# Designing a minibinder against a HigA family antidote protein

How can a small helical protein cover a surface that mixes oily side chains with charged and polar ones? Burying hydrophobic groups is generally expected to favour binding, but polar groups stripped of water need new partners, and everything must fit without crowding. That is the problem posed by this target, an addiction module antidote protein of the HigA family from Gilliamella.

Target sequence: MIIGAFMEMFNPSHPGEILLDEVLPNTLNMTITDFAKHLGFSRETISRVLHGKAPISPTLAWRLELAGISTARMWLSLQSQYDLWQIKHKSNQPEIIRLVPCIDEDEDILRIAEDRLRNPGKIIEVNVDDL

Starting minibinder, 82 residues: SDALRRFRARFEEFRRRGGSNSLAAAEEFVRELAQSDDDLAEDREELVRARRDENLSDPERRFLRLVIPLMMVEIAEREAAQ

Folding the sequences together gives this model.
Amino acid sequence: MIIGAFMEMFNPSHPGEILLDEVLPNTLNMTITDFAKHLGFSRETISRVLHGKAPISPTLAWRLELAGISTARMWLSLQSQYDLWQIKHKSNQPEIIRLVPCIDEDEDILRIAEDRLRNPGKIIEVNVDDL
Amino acid sequence: SDALRRFRARFEEFRRRGGSNSLAAAEEFVRELAQSDDDLAEDREELVRARRDENLSDPERRFLRLVIPLMMVEIAEREAAQ
């Protein structure tokens, strides 16, 4: 985990933390309670998002856009990037072999076929960046 | 890459204009970086390393915390479009 954690822990903040730390106090000057009421959510629902305990849902992202706070696309993209980074940098994950060949297709196809015959029903990812 | 120098210049402009709506300011900066011919991934790595720079002020560090995630979104969208 050391190398991967080092690269990733510097990059993504949970998008709810952006709302909590920068948007609410600096742009909106609103309490969490007033913010939640404006968006039509309970304070508890919004508080969990702002503290990184829940993702930004498509509904919340759309209501943020309606309120003039960036776009729904941006909030959902930030959430997806955060989630993907957390998954990619977990230390104990299965090895997945590619099912789609890289640029050097003949060698990759043979390697994938041999592994599938040896391990039926188990999929091991081969990183696209390996070629 | 001169990403850190451009970041500081944009941050000073943001401050001169009153320092409000930091998210929109960060989005504008990332859009400008993305429209240049610079390698956006190299720019992001320079800015990530700058988080450890002793010479960044606390307001600069907070603004950088907005910029880096927005750059990641832009990089990912470019890779998906290829």
């Amino acid at each position: 985990m050391i190398i991967g954690a080092f690269m990733e822990m510097f990059n993504p903040s949970h998008p709810g933390e952006i709302l909590l730390d920068e948007v609410l106090p600096n742009t909106l000057n609103m309490t969490i309670t007033d913010f939640a009421k404006h968006l039509g959510f309970s304070r508890e629902t919004i508080s969990r998002v702002l503290h990184g305990k829940a993702p930004i849902s498509p509904t919340l992202a759309w209501r943020l856009e309606l309120a003039g706070i960036s776009t729904a696309r941006m909030w959902l993209s930030l959430q997806s990037q955060y989630d993907l980074w957390q998954i990619k940098h977990k230390s104990n994950q299965p090895e997945i072999i590619r099912l789609v060949p890289c640029i050097d297709e003949d060698e990759d196809i043979l390697r994938i076929a041999e592994d599938r015959l040896r391990n039926p029903g188990k999929i091991i990812e081969v990183n696209v960046d390996d070629l | 890459s001169d990403a850190l120098r451009r970041f500081r210049a944009r941050f000073e402009e943001f401050r001169r204009r009153g320092g409000s709506n930091s998210l929109a300011a960060a989005e504008e900066f990332v859009r400008e970086l993305a429209q240049s011919d610079d390698d956006l991934a190299e720019d992001r790595e320079e800015l990530v390393r700058a988080r450890r720079d002793e010479n960044l002020s606390d307001p600069e560090r907070r603004f950088l915390r907005l910029v880096i995630p927005l750059m990641m979104v832009e990089i990912a969208e470019r890779e998906a479009a290829q």

None of these binders has been made or tested, so every structure and outcome is computed rather than measured.

Each mutant is compared with the baseline, the best design up to that point. Target residues are labelled as such, and all others belong to the binder.

## Mutant 1

Is the mutant with L23->A and L70->F expected to be a stronger binder?

Prediction: No, it binds about as well, and neither replacement is kept.

In helix 2, L23 rests against target V23 and W75, whereas the smaller alanine meets target I69. In helix 4, F70 keeps the leucine's contact with target M74 and also reaches target L78. The binder shifts, gaining hydrogen bonds to target T27, G68 and T71, so gains may offset losses.

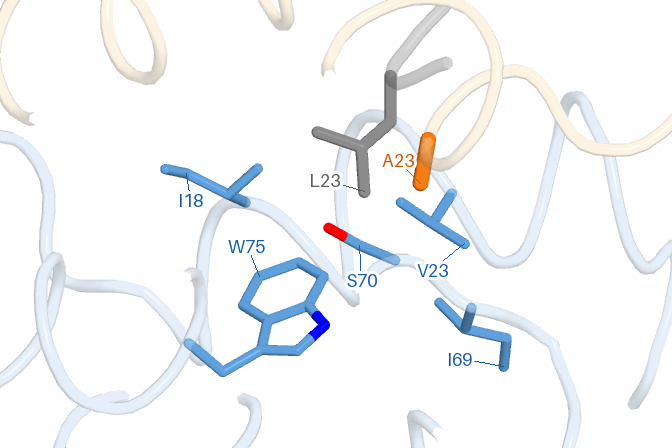
L23->A, with the old side chain in gray, the new one in orange, and target I18, V23, I69, S70 and W75 in blue. Only one of the repeated predictions is pictured each time, with dashes for its possible hydrogen bonds; some don't hold up in repeat predictions, and the text doesn't count them.

## Mutant 2

Up, down or flat: where does predicted binding go after E77->R?

Prediction: Down. The baseline keeps E77.

This helix 4 glutamate forms a salt bridge with target R73. Arginine would face that positive partner with another positive charge, a likely reason for the decline, although the mutant cannot be placed reliably on the target.

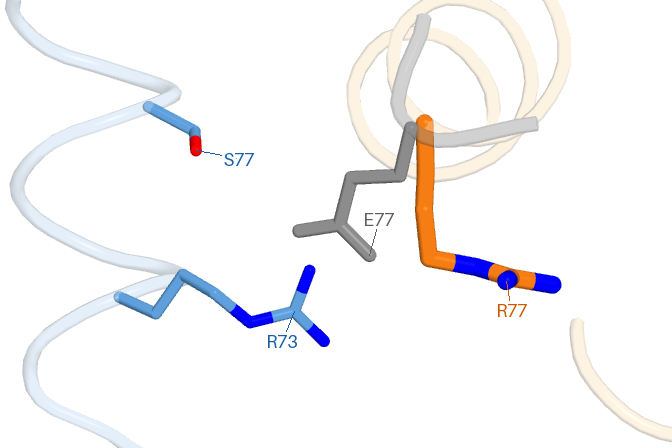
E77->R beside target R73 and S77.

## Mutant 3

How does V73->Q alter the way the binder recognises the target?

Prediction: Recognition worsens greatly, so V73 stays.

From helix 4, valine lies against target S77 and L78. Glutamine is longer and polar, and probably suits this spot poorly. Its own contacts are unknown because no dependable bound arrangement emerges.

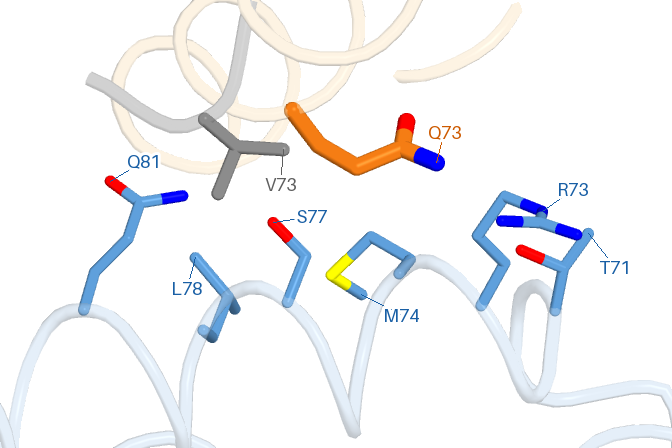
V73->Q among target R73, M74, S77, L78 and Q81.

## Mutant 4

Is R52->N computed to be favourable or unfavourable for binding?

Prediction: Neither; it looks neutral, and the baseline stands.

Neither arginine nor asparagine makes a lasting target contact from this helix 3 position, which may be why losing the charge and length matters so little.

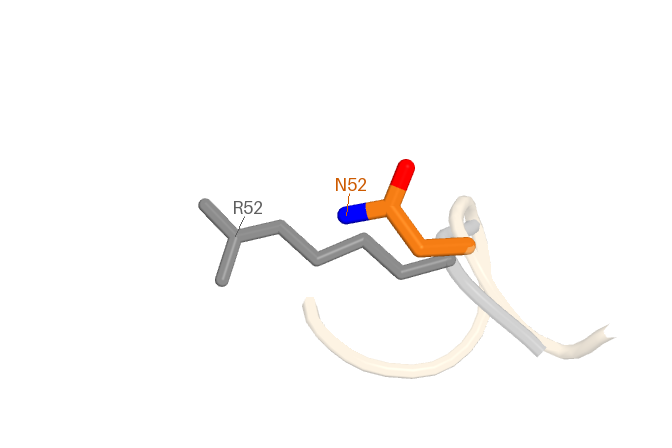
R52->N, with the old binder laid onto the new pose and no target residue near enough to draw.

## Mutant 5

Is the E27->D mutant a stronger binder in the model?

Prediction: No, it is weaker, and E27 is retained.

This helix 2 glutamate hydrogen-bonds to target S70. Aspartate has the same charge but is one carbon shorter, so it may fall short of that partner. The mutant's placement is too uncertain to check this.

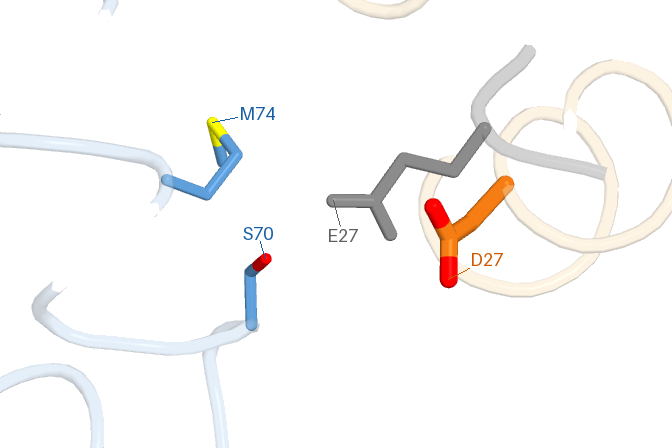
E27->D near target S70 and M74.

## Mutant 6

After R65->T and L70->F, is modelled binding up, down or flat?

Prediction: Flat. Both are set aside.

In helix 4, R65 forms salt bridges with target E17 and D21, while threonine finds no regular partner. F70 again adds target L78 to its contact with target M74. As the binder shifts, R62 gains a salt bridge with target E22 and a hydrogen bond to the backbone of target D21, perhaps compensating for the lost pairs.

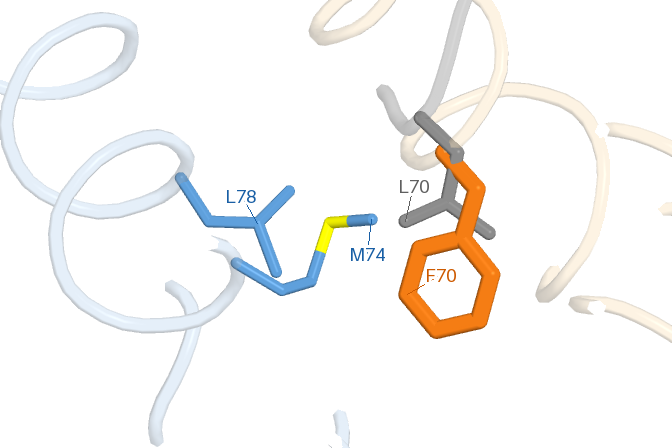
L70->F beside target M74 and L78.

## Mutant 7

What does L66->Y do to recognition of the target?

Prediction: Recognition becomes much worse. L66 remains.

The helix 4 leucine sits against target I18 and E22. Tyrosine brings a larger, rigid ring and a hydroxyl group, which may not fit there. Crowding is only an inference, since the mutant yields no trustworthy complex.

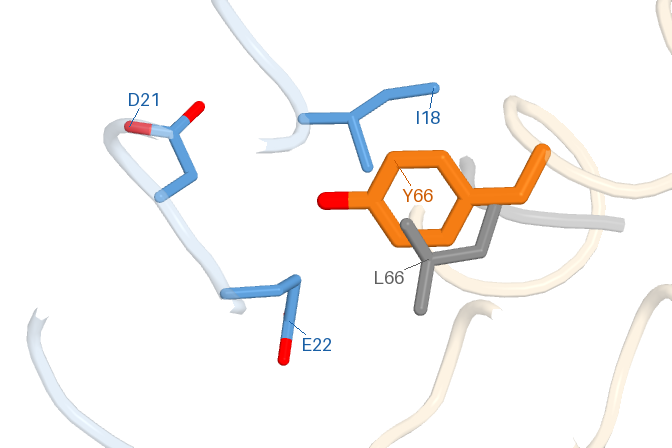
L66->Y next to target I18, D21 and E22.

## Mutant 8

Are R52->W and L70->V together favourable or unfavourable for predicted binding?

Prediction: Neither; the pair looks neutral and is not carried forward.

Tryptophan reaches from helix 3 to target M9, a contact that arginine lacks. Meanwhile, the smaller V70 only grazes target M74 and L78, where leucine rests properly on target M74. The two effects may cancel, or each may simply be small.

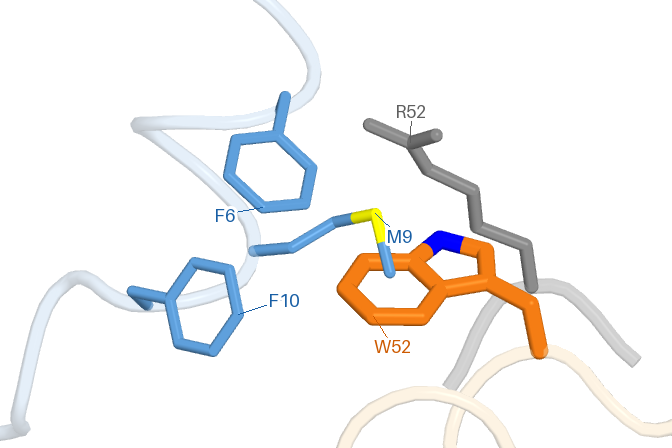
R52->W near target F6, M9 and F10.

## Mutant 9

Is P69->V expected to give a stronger binder?

Prediction: No, it binds about as well, so the baseline is unchanged.

P69, in helix 4, just brushes target L78. Valine makes fuller contact with that leucine, and A76 meets target Q81. The contacts do not explain why this extra packing brings no clear benefit.

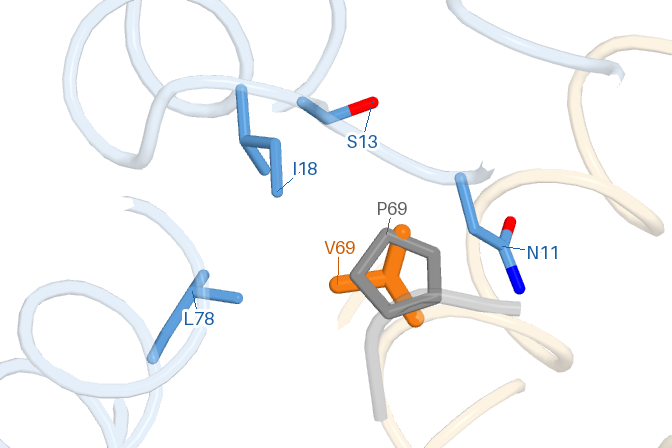
P69->V among target N11, S13, I18 and L78.

## Mutant 10

Up, down or flat: how does computed binding respond to R44->F?

Prediction: Up, by a large margin. F44 enters the baseline.

R44, in helix 3, has no consistent partner on the target. Phenylalanine settles against target F6 and M7, and covering these oily side chains with an aromatic ring probably drives the gain. The binder also shifts, and R62 picks up a salt bridge with target E22.

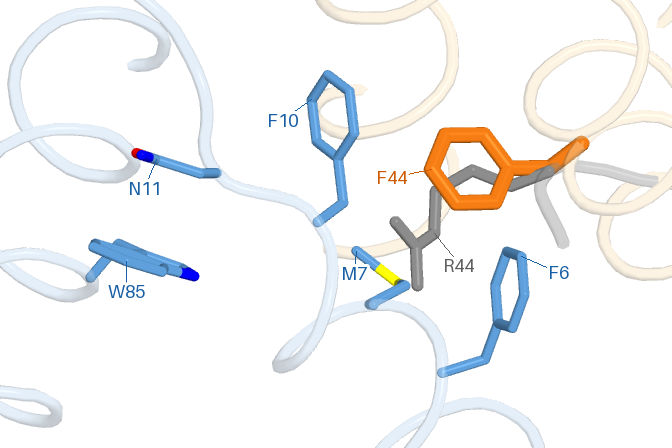
R44->F with target F6, M7, F10, N11 and W85.

## Mutant 11

How do F44->K and E45->M alter recognition of the target?

Prediction: Recognition worsens sharply, and the baseline keeps F44 and E45.

Lysine loses the ring's contacts with target F6 and M7. Next door in helix 3, methionine touches target F10 where glutamate touches target F6. Losing the aromatic packing is the likeliest cause, given the previous mutant, but the two replacements are not separated here.

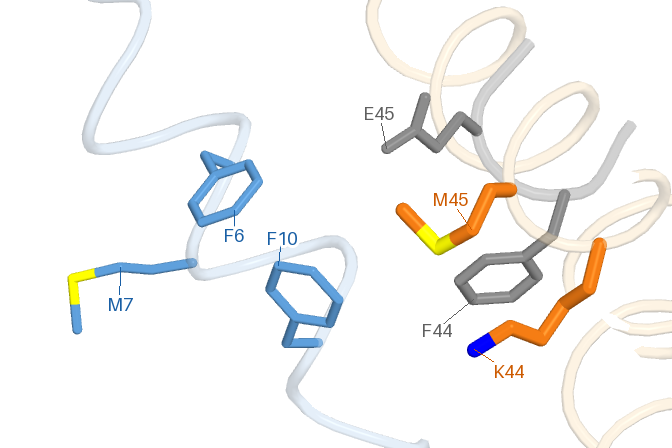
F44->K and E45->M beside target F6, M7 and F10.

## Mutant 12

Is P69->D favourable or unfavourable for modelled binding?

Prediction: Favourable. D69 joins the baseline.

Where proline only skims target L78, aspartate lies against target S13 and hydrogen-bonds to both its side chain and its backbone. These polar partners plausibly repay the cost of bringing a charge into the interface. Elsewhere, I75 gains contact with target I3, while L66 loses target E22.

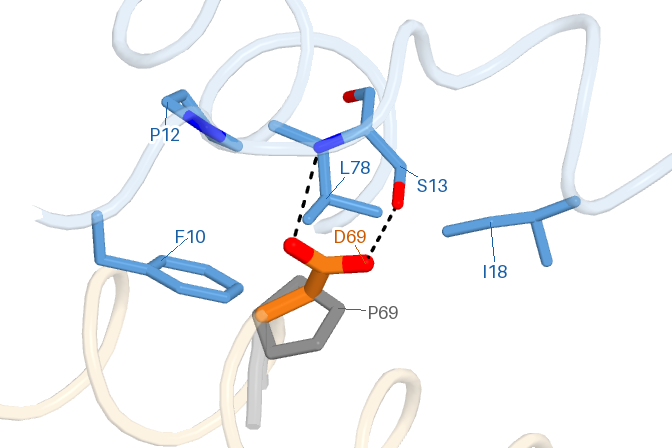
P69->D among target F10, P12, S13, I18 and L78.

## Mutant 13

Is the mutant with R51->Y and I68->L computed to be a stronger binder?

Prediction: Yes, stronger. Both replacements pass into the baseline.

In helix 3, R51 touches target F10, but tyrosine makes no lasting target contact. In helix 4, leucine meets target F10 just as isoleucine does. Nearby packing rearranges: F44 trades target M7 for target F10, and E45 and V48 reach target M9. This may improve the fit, though neither replacement can be credited alone.

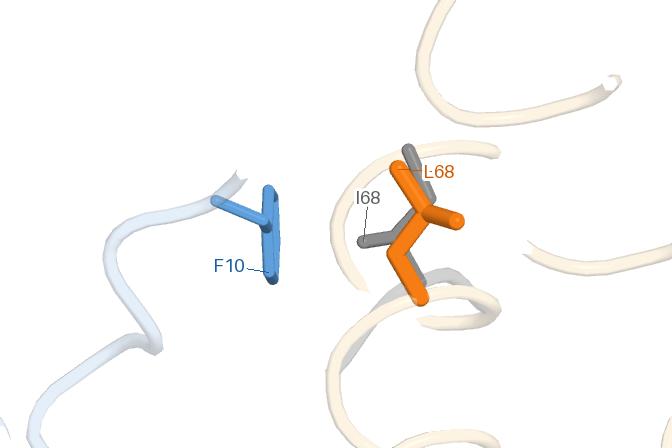
I68->L beside target F10.

## Mutant 14

Does predicted binding go up, go down or stay flat with R62->P?

Prediction: It stays flat, and R62 is kept.

The helix 4 arginine pairs with target E22 and hydrogen-bonds to the backbone of target D21. Proline hardly reaches target E22, and N21 also loses its hydrogen bond to target T27. These polar links seem to contribute little overall.

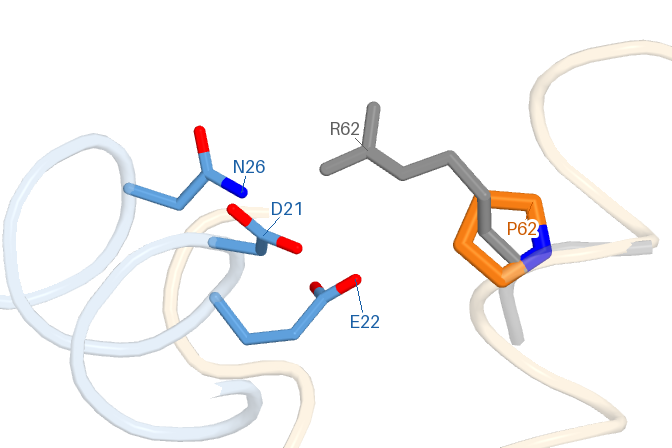
R62->P near target D21, E22 and N26.

## Mutant 15

How does recognition change with S22->E and D69->L?

Prediction: It worsens greatly. Neither replacement is adopted.

S22, in helix 2, hydrogen-bonds to target E22, whereas glutamate puts a negative charge beside that acidic residue. L69 touches target F10, P12 and I18 but cannot make aspartate's hydrogen bonds to target S13. Repulsion and lost hydrogen bonds could both contribute.

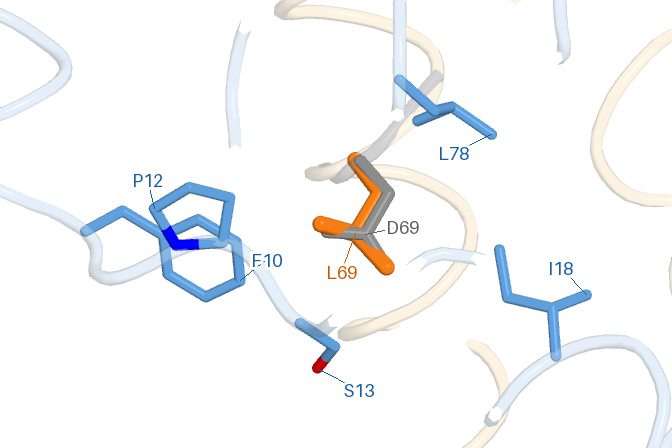
D69->L among target F10, P12, S13, I18 and L78.

## Mutant 16

Is combining R62->G with D69->M expected to be favourable or unfavourable for binding?

Prediction: Neither; it looks neutral, so the baseline holds.

Glycine gives up arginine's polar links to target D21 and E22. Methionine loses the hydrogen bonds to target S13 but keeps aspartate's packing partners and adds target P12, while R65 returns to target E17 and D21. Position 69 can apparently be hydrophobic in this setting, which casts suspicion on S22->E in the previous mutant without proving it responsible.

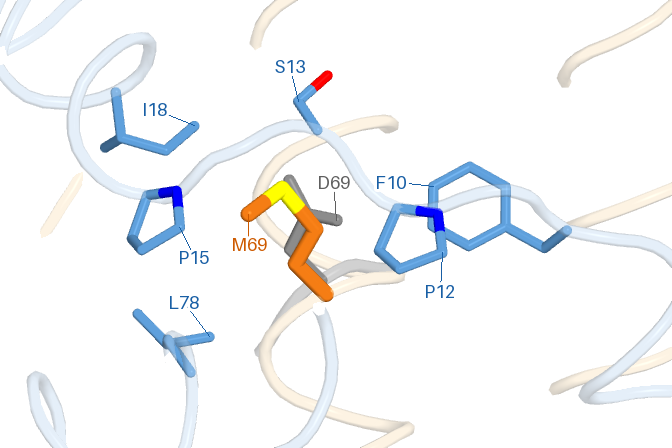
D69->M among target F10, P12, S13, P15, I18 and L78.

## Mutant 17

Do L23->P and I75->L make a stronger binder in the model?

Prediction: No, a weaker one. Both are dropped.

L23 rests on target W75, while proline makes only glancing contact with target V23, T27 and S70 and may also disturb helix 2. In helix 4, L75 preserves isoleucine's contact with target F6. The proline is the likelier cause, though it is not tried alone.

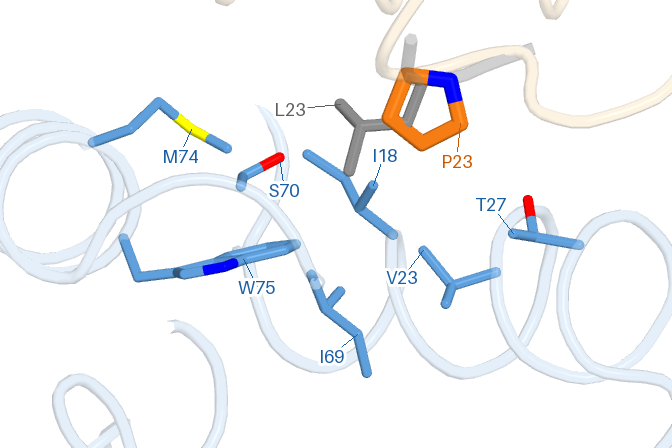
L23->P near target V23, T27, S70 and W75.

## Mutant 18

Up, down or flat: what is predicted for binding after R62->K?

Prediction: Flat. The baseline retains arginine.

Lysine keeps the positive charge and the salt bridge with target E22, but not the hydrogen bond to the backbone of target D21. Since proline is also tolerated here, the preserved charge is probably not essential.

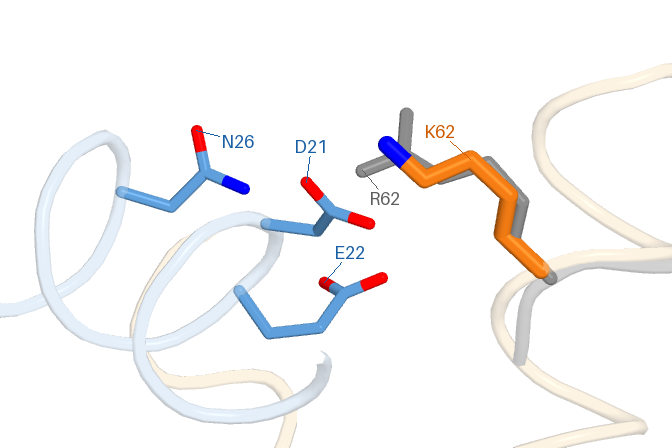
R62->K near target D21, E22 and N26.

## Mutant 19

How does R65->M affect the binder's recognition of the target?

Prediction: Recognition worsens, so R65 stays.

In this baseline, R65 lies along target F10 and hydrogen-bonds to target S13 and the backbone of target N11. Methionine loses those bonds and only brushes target F10 and S13. The earlier tolerance of threonine, alongside L70->F, comes in a design where R65 has different partners, so arginine's value probably depends on its surroundings.

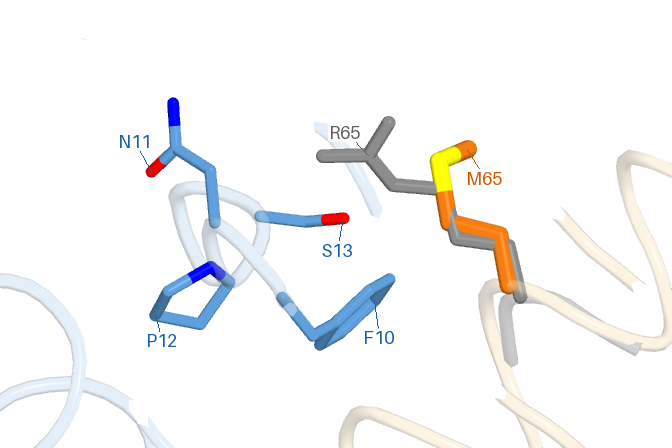
R65->M beside target F10, N11, P12 and S13.

## The final design

The best design overall is mutant 13, which carries R44->F, R51->Y, I68->L and P69->D. It is predicted to bind far better than the starting minibinder, and its interface is modelled with confidence.

Final sequence: SDALRRFRARFEEFRRRGGSNSLAAAEEFVRELAQSDDDLAEDFEELVRAYRDENLSDPERRFLRLVLDLMMVEIAEREAAQ

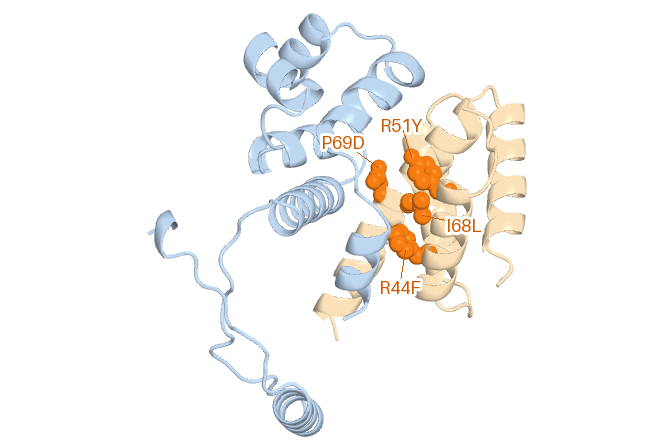
The whole final complex, with the target in pale blue, the binder in pale orange and the side chains that differ from the start as orange spheres.

## What this target wants from a binder

The predictions favour hydrophobic cover for the target's N-terminal stretch. An aromatic ring at position 44, finally lying against target F6 and F10, brings the largest gain, and V48, L68, M72 and I75 extend the cover. Helix 4 also supplies compact aliphatic side chains, with L66 against target I18 and V73 against target S77 and L78.

Around this packing, the predictions favour matched polar groups: aspartate at 69 and arginine at 65 for target S13, glutamate at 27 for target S70, and glutamate at 77 for target R73. Positions 52, 62 and 70 appear more forgiving.

The replacements to avoid, as computed, are tyrosine at 66, glutamine at 73, arginine at 77, the shorter aspartate at 27 and methionine at 65. Lysine at 44, proline at 23 and an acid at 22 facing target E22 also look unfavourable, although each appears only alongside another replacement.